# A nanobody against a bacterial immunity protein 35 domain-containing protein

Target sequence: MNKDELRDRLIKEKISRSLYSLDGGLPDEKLCLDRENGYWFIYYSERGIKTGMINFPTENEACQYIYDQINEIIIDKTNNSRKRS

Starting nanobody: EVQLVESGGGLVQPGGSLRLSCAASGFTFSSSIIIGWVRRAPGKGEELVARIILYGSQTSYADSVKGRFTISADISKNTAYLQMNSLRVEDTAVYYCARGTIAGTPRRSGAAYWGQGTLVTVSS

The site on this immunity protein spanned a helix and neighbouring strands. The helix presented Tyr65, Gln69 and Ile73 among acidic Asp68, Glu72 and Asp76, while the strands offered Leu31, Tyr44, Ile54 and Phe56, along with acidic Glu29 and Glu46.

The binder's CDR3 set Ile102 between helix and strands, flanked by Thr101 and Ala103. CDR1 met the helix, and CDR2 lay over target Ile54. Numbering is sequential along each chain and follows no antibody scheme. Both the structures and each change's effect on binding were computed, not measured.

## Step 1: serine 32 to arginine, threonine 101 to asparagine, isoleucine 102 to proline

Carrying these replacements, the modelled complex appeared less stable than the starting one, and had no reliable pose. Binder Ile102 had nestled among target residues including Leu31, Ile54 and Tyr65, with a backbone hydrogen bond to Gln69. Proline restricts the backbone and lacks an amide hydrogen, so it may have disturbed that arrangement.

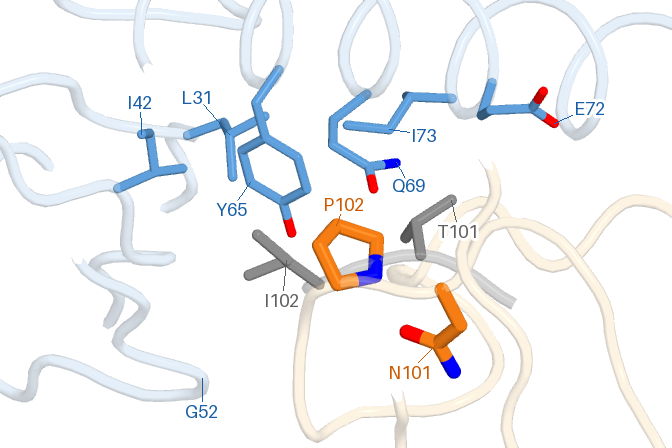
Isoleucine 102 to proline and threonine 101 to asparagine, with old side chains gray, new ones orange, and target residues including Gln69 and Ile73 blue. Dashes in these pictures mark polar contacts in a single prediction; only those that persist from model to model count as bonds in the text.

## Step 2: serine 32 to arginine, isoleucine 34 to proline, tyrosine 55 to asparagine

The prediction was a setback, and the binder could not be placed with confidence. Its Ser32 had sat against target Tyr65 and Asp68, and its Tyr55 against Ile54 and Phe56. Crowding by arginine, loss of the aromatic ring or backbone strain from proline could each have contributed.

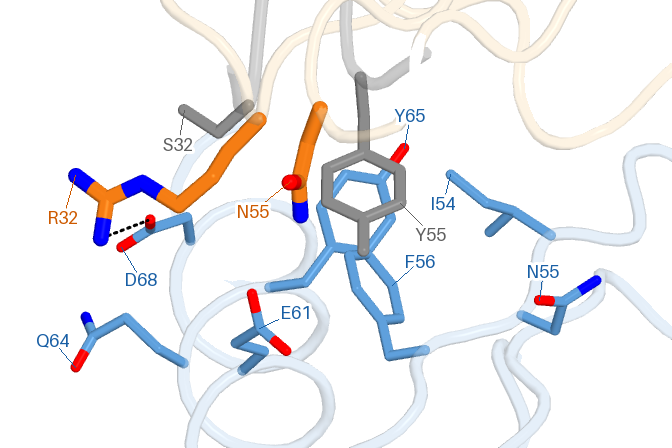
Serine 32 to arginine and tyrosine 55 to asparagine, with target Ile54, Phe56, Tyr65 and Asp68.

## Step 3: serine 32 to isoleucine, threonine 101 to serine, alanine 112 to tyrosine

Modelling this set suggested poorer binding, without a settled pose. Serine removed a methyl group from binder Thr101, which had rested on target Glu72 and Ile73, while the other replacements added bulk. Either change might have spoiled the fit along the helix.

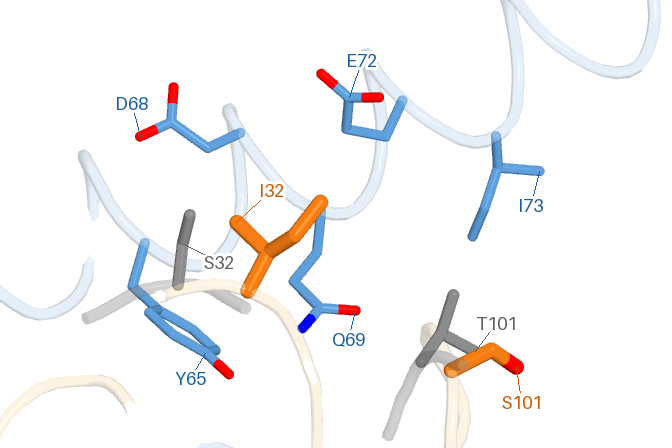
Serine 32 to isoleucine and threonine 101 to serine, with target Tyr65, Glu72 and Ile73.

## Step 4: serine 32 to arginine, glycine 100 to aspartate, threonine 101 to leucine

With these replacements, recognition of the target was predicted to deteriorate. No dependable pose emerged. Binder Gly100 had made no steady contact, but an aspartate there would probably have brought negative charge toward an already acidic helix.

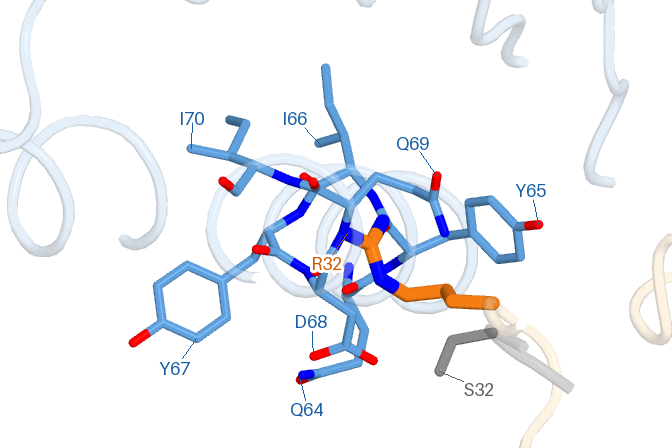
Serine 32 to arginine, laid onto the incumbent's pose, with target Tyr65, Asp68 and Gln69.

## Step 5: arginine 99 to serine, alanine 103 to aspartate, arginine 107 to glycine

For this variant, predicted binding was lower and the placement uncertain. Serine could not reproduce binder Arg99's salt bridge to target Glu72, and aspartate put a charge where binder Ala103 had met target Tyr44 and Ile73. Every replacement made the binder more negative, probably a poor match for this site.

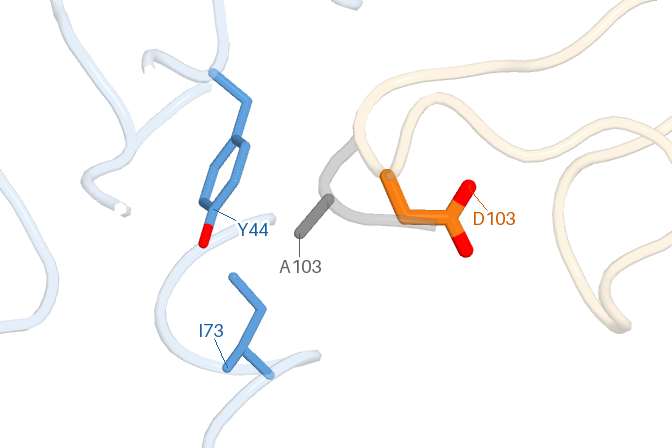
Alanine 103 to aspartate, with target Tyr44 and Ile73.

## Step 6: isoleucine 53 to leucine, tyrosine 55 to valine, arginine 107 to histidine

Once these were introduced, binding was expected to weaken, and the pose was unresolved. Binder Ile53 and Tyr55 had covered target Ile54, with the tyrosine also reaching Phe56. Leucine and valine are both hydrophobic, so shape and reach may have mattered here, though the histidine could also have been responsible.

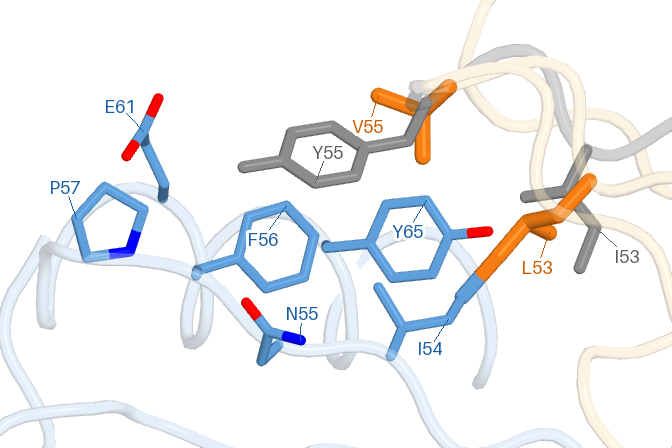
Tyrosine 55 to valine and isoleucine 53 to leucine, with target Ile54 and Phe56.

## Step 7: serine 32 to asparagine, glutamine 58 to isoleucine, isoleucine 102 to methionine

Carrying these replacements, the computed complex appeared more stable than the starting one, and this design became the incumbent.

Binder Met102 kept the packing against target Leu31, Tyr43, Gly52, Ile54 and Gln69 and newly reached Ile42, while giving up Tyr44, Tyr65 and the backbone hydrogen bond to Gln69. Its flexible, unbranched chain plausibly suited the strand side of the pocket. Binder Ile58 settled against target Ile54, which glutamine had only grazed, and Asn32 retained a backbone hydrogen bond to target Gln69. Elsewhere, binder Arg108 gained a salt bridge to target Glu46, and binder Ala112 met target Ile75. The credit could not be divided among the replacements.

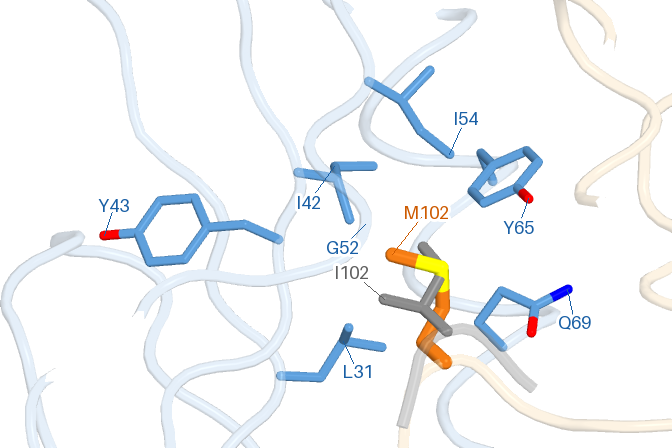
Isoleucine 102 to methionine, with target Leu31, Ile42, Tyr43 and Ile54.

## Step 8: threonine 101 to asparagine, serine 109 to isoleucine, alanine 112 to glycine

Modelling suggested essentially unchanged binding, so the incumbent stayed. Binder Asn101 still lay on target Glu72 and Ile73 and added a hydrogen bond to Asp76. Perhaps offsetting that, binder position 112 lost its packing with target Ile75, as did Met102 with target Tyr43. The new Ile109 found no steady partner.

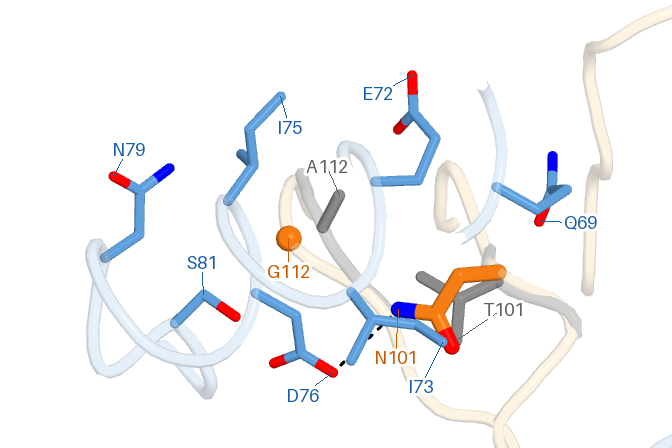
Threonine 101 to asparagine and alanine 112 to glycine, with target Glu72, Ile75, Asp76 and Asn79.

## Step 9: serine 31 to alanine, tyrosine 55 to phenylalanine, arginine 99 to asparagine

With these changes, predicted recognition deteriorated sharply, leaving no trustworthy pose. Phenylalanine preserved the ring, and binder Ser31 had only brushed target Tyr65. The likeliest cause was therefore the loss of Arg99's salt bridge to target Glu72, although it was not tested alone.

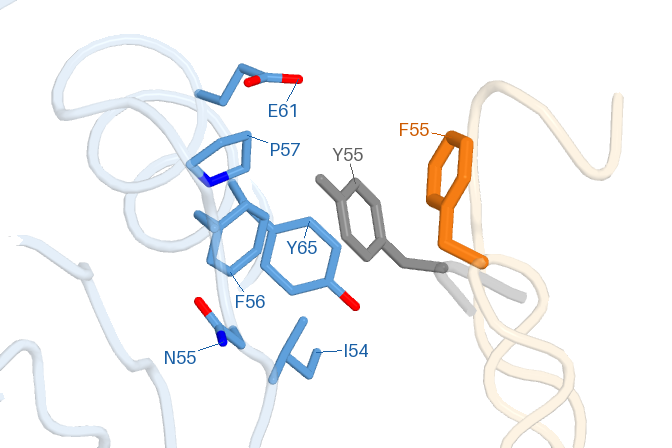
Tyrosine 55 to phenylalanine, laid onto the incumbent's pose, with target Ile54 and Phe56.

## Step 10: asparagine 32 to serine, methionine 102 to phenylalanine, glycine 110 to serine

For this set, computed binding was far lower and the docking uncertain. Serine 32 merely restored the starting residue. A rigid phenyl ring may not have fitted where methionine threaded among target Leu31, Ile42 and Ile54, or losing binder Gly110 may have constrained CDR3.

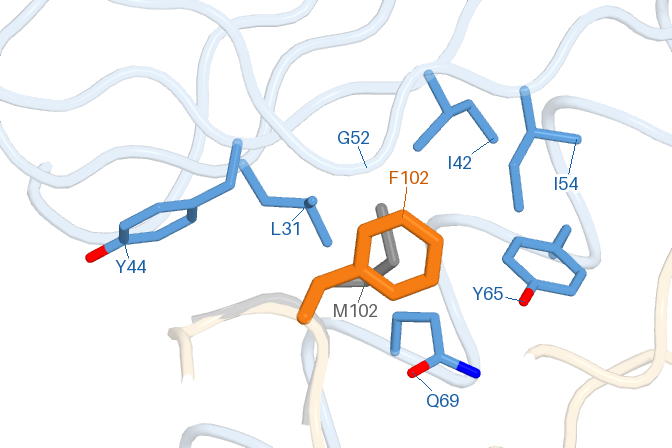
Methionine 102 to phenylalanine, with target Leu31, Ile42 and Ile54.

## Step 11: asparagine 32 to aspartate, arginine 99 to histidine, glycine 110 to glutamine

With these in the binder, binding was expected to weaken greatly, and no convincing pose was found. Aspartate would have lain near target Asp68, inviting repulsion. Histidine, shorter than arginine and mostly uncharged, was probably a poor partner for target Glu72.

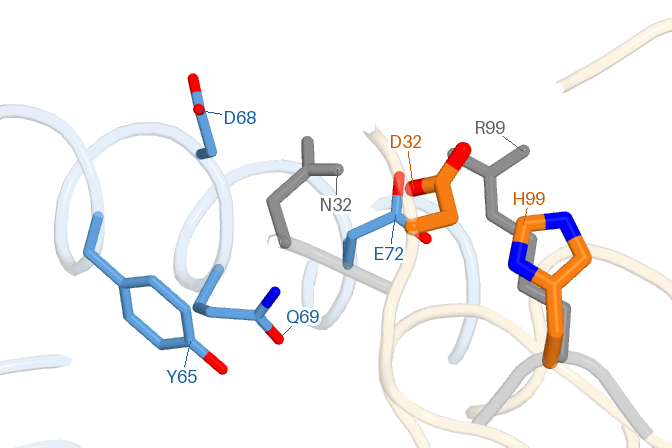
Asparagine 32 to aspartate and arginine 99 to histidine, overlaid on the incumbent's pose, with target Asp68 and Glu72.

## Step 12: threonine 101 to asparagine, threonine 105 to aspartate, glycine 110 to serine

The modelled complex appeared far less stable than the incumbent, and its geometry was doubtful. Asn101 had been tolerated in step 8, which pointed toward the other replacements. Binder Thr105 had skimmed target Glu46, which could repel an aspartate, and Gly110 was again lost.

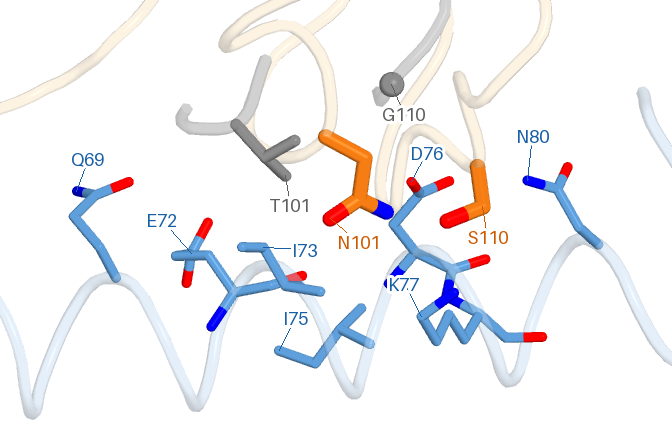
Threonine 101 to asparagine and glycine 110 to serine, overlaid on the incumbent's pose, with target Glu72, Ile73 and Asp76.

## Step 13: serine 30 to asparagine, glycine 104 to phenylalanine, alanine 112 to glycine

The prediction was a large improvement, and all three replacements passed into the new incumbent.

Neither binder Asn30 nor Phe104 touched the target steadily, any more than their predecessors had. Binder Gly112 gave up packing with target Ile75, and its backbone hydrogen bond moved from Asn79 to Asp76. Further changes appeared along CDR3: Thr105 now lay against target Tyr44 and hydrogen-bonded to Glu46, and binder Arg107 leaned on that glutamate as Arg108 lost its salt bridge to it.

This looked like a reseating of the loop. Gly112 had brought no net gain in step 8, so Phe104 may have helped by limiting the loop's conformations, but the contacts did not establish the cause.

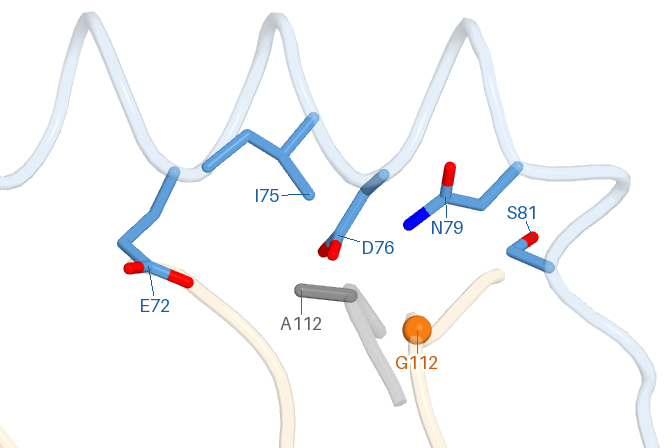
Alanine 112 to glycine, with target Ile75, Asp76 and Asn79.

## Step 14: glycine 100 to glutamate, arginine 107 to tyrosine, glycine 110 to isoleucine

Modelling suggested much poorer binding, with no secure placement. Glutamate added an acid where binder Gly100 had grazed target Asp76, and tyrosine removed a positive charge beside target Glu46. Replacing both glycines may also have strained the loop.

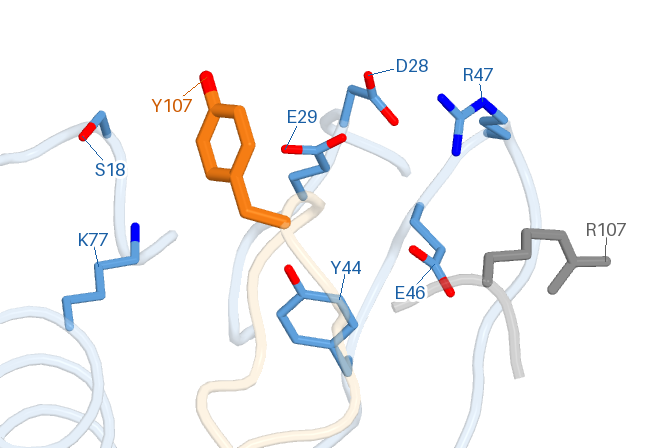
Arginine 107 to tyrosine, laid onto the incumbent's pose, with target Glu46 and Arg47.

## Step 15: isoleucine 58 to serine, methionine 102 to leucine, arginine 107 to aspartate

With these replacements, recognition was predicted to deteriorate. Binder Ser58 no longer held target Ile54, and branched Leu102 stayed in the pocket but missed target Ile42 and Tyr43. Binder Asp107 formed a salt bridge with target Arg47 while sitting close to the like-charged Glu46. The new ion pair apparently did not repay that repulsion and the lost packing.

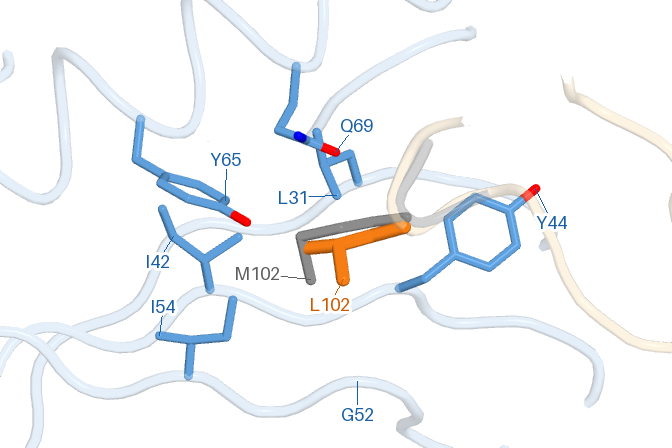
Methionine 102 to leucine, with target Leu31, Ile42 and Ile54.

## Step 16: tyrosine 55 to valine, threonine 105 to leucine, glycine 112 to serine

For this combination, predicted binding was far lower, and the pose was indeterminate. Valine was probably too short to span target Ile54, Phe56 and Tyr65 as the incumbent's Tyr55 did. Leucine also lacked threonine's hydroxyl, the likely hydrogen-bond donor to target Glu46.

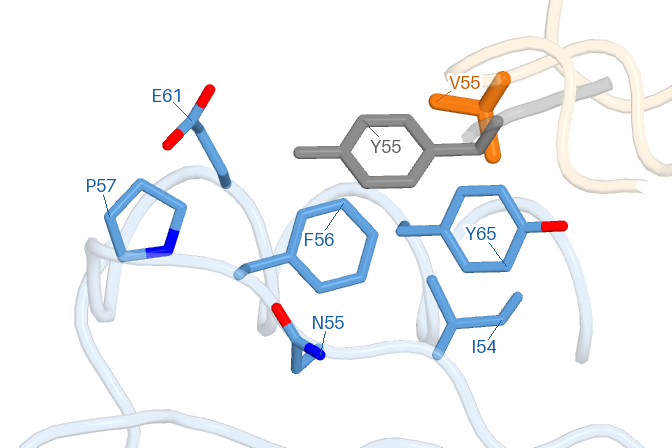
Tyrosine 55 to valine, with target Ile54, Phe56 and Tyr65.

## Step 17: isoleucine 53 to methionine, arginine 99 to lysine, arginine 107 to glutamine

Once these were introduced, computed binding weakened greatly. Binder Met53 still covered target Gly52 and Ile54, and Lys99 kept the salt bridge to target Glu72, but Gln107 scarcely reached target Glu46 and Arg47. Binder Met102 also lost its contact with target Ile54 and its backbone hydrogen bond to Gln69, which the incumbent had regained. New contacts from binder Thr101 to target Asp76 and binder Tyr113 to target Asn79 apparently did not compensate.

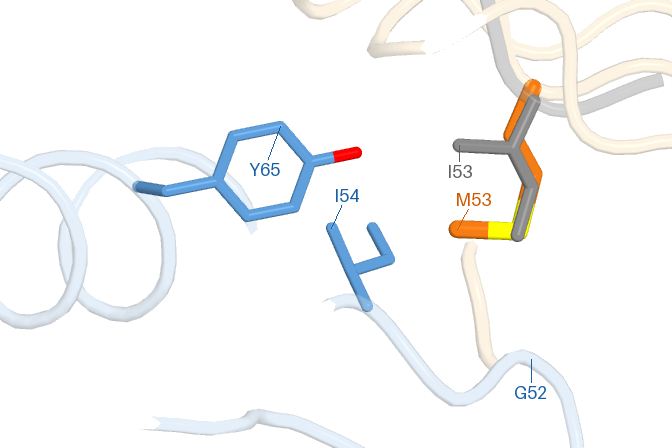
Isoleucine 53 to methionine, with target Gly52, Ile54 and Tyr65.

## Step 18: isoleucine 53 to leucine, threonine 101 to valine, threonine 105 to asparagine

Carrying this set, the modelled complex appeared far less stable than the incumbent and lacked a reliable pose. Asparagine may have failed to match binder Thr105's fit against target Tyr44 and Glu46, but the contacts did not explain so large a loss from such modest changes.

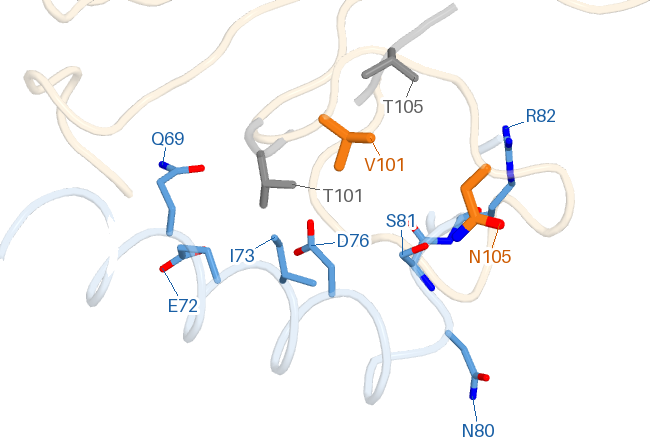
Threonine 101 to valine and threonine 105 to asparagine, overlaid on the incumbent's pose, with target Glu72, Ile73 and Asp76.

## Step 19: tyrosine 55 to glutamine, isoleucine 58 to phenylalanine, arginine 108 to histidine

The prediction was a large setback. Binder Gln55 touched the same residues as the tyrosine, and Phe58 spread beyond target Ile54 onto Gly52 and Met53. The incumbent's Arg108, however, had formed a salt bridge to target Glu29 and lain against Tyr44, whereas histidine offered only a hydrogen bond to Glu46. That exchange, or the missing ring at position 55, may have outweighed the broader contact.

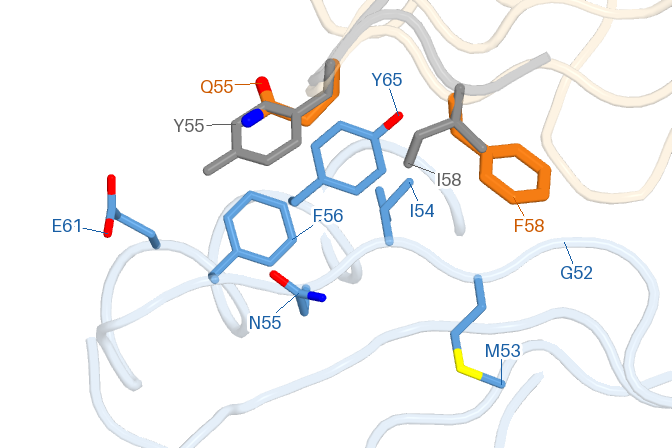
Tyrosine 55 to glutamine and isoleucine 58 to phenylalanine, with target Met53, Ile54 and Phe56.

## The final design and what the target wants

The best design was that of step 13, with a confidently modelled interface and far better predicted binding than the start. It carried Asn32, Ile58 and Met102 from step 7, plus Asn30, Phe104 and Gly112.

Final sequence: EVQLVESGGGLVQPGGSLRLSCAASGFTFNSNIIIGWVRRAPGKGEELVARIILYGSITSYADSVKGRFTISADISKNTAYLQMNSLRVEDTAVYYCARGTMAFTPRRSGAGYWGQGTLVTVSS

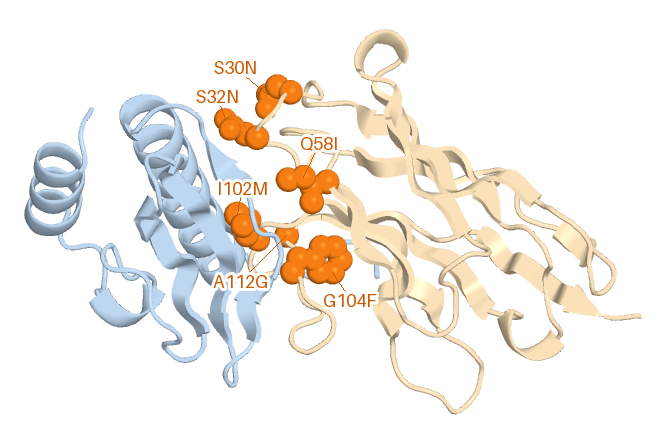
The final complex, with the target pale blue, the binder pale orange and side chains that differ from the start as orange spheres.

Because replacements always came in groups, preferences at single positions remain inferences. At the centre, the predictions favored a flexible hydrophobic methionine at binder position 102, reaching target Leu31, Ile42 and Ile54, with compact Thr101 and Ala103 against target Ile73. In CDR2 they favored isoleucines at 53 and 58 and an aromatic Tyr55, all gathered over target Ile54.

Around that core, they favored positive charges and hydrogen-bond donors facing the target's acids. Binder Arg99, Arg107 and Arg108 met target Glu72, Glu46 and Glu29 respectively, while binder Asn32, Thr105 and the Gly112 backbone bonded to target Asp68, Glu46 and Asp76.

The predictions argued against adding acids near this surface, replacing those arginines, introducing proline, putting bulky residues at binder position 32, or giving up the glycines at 100 and 110. An extra contact did not ensure better predicted binding when others were lost, so the fit of the whole CDR3 loop seemed to count for more than any one new interaction.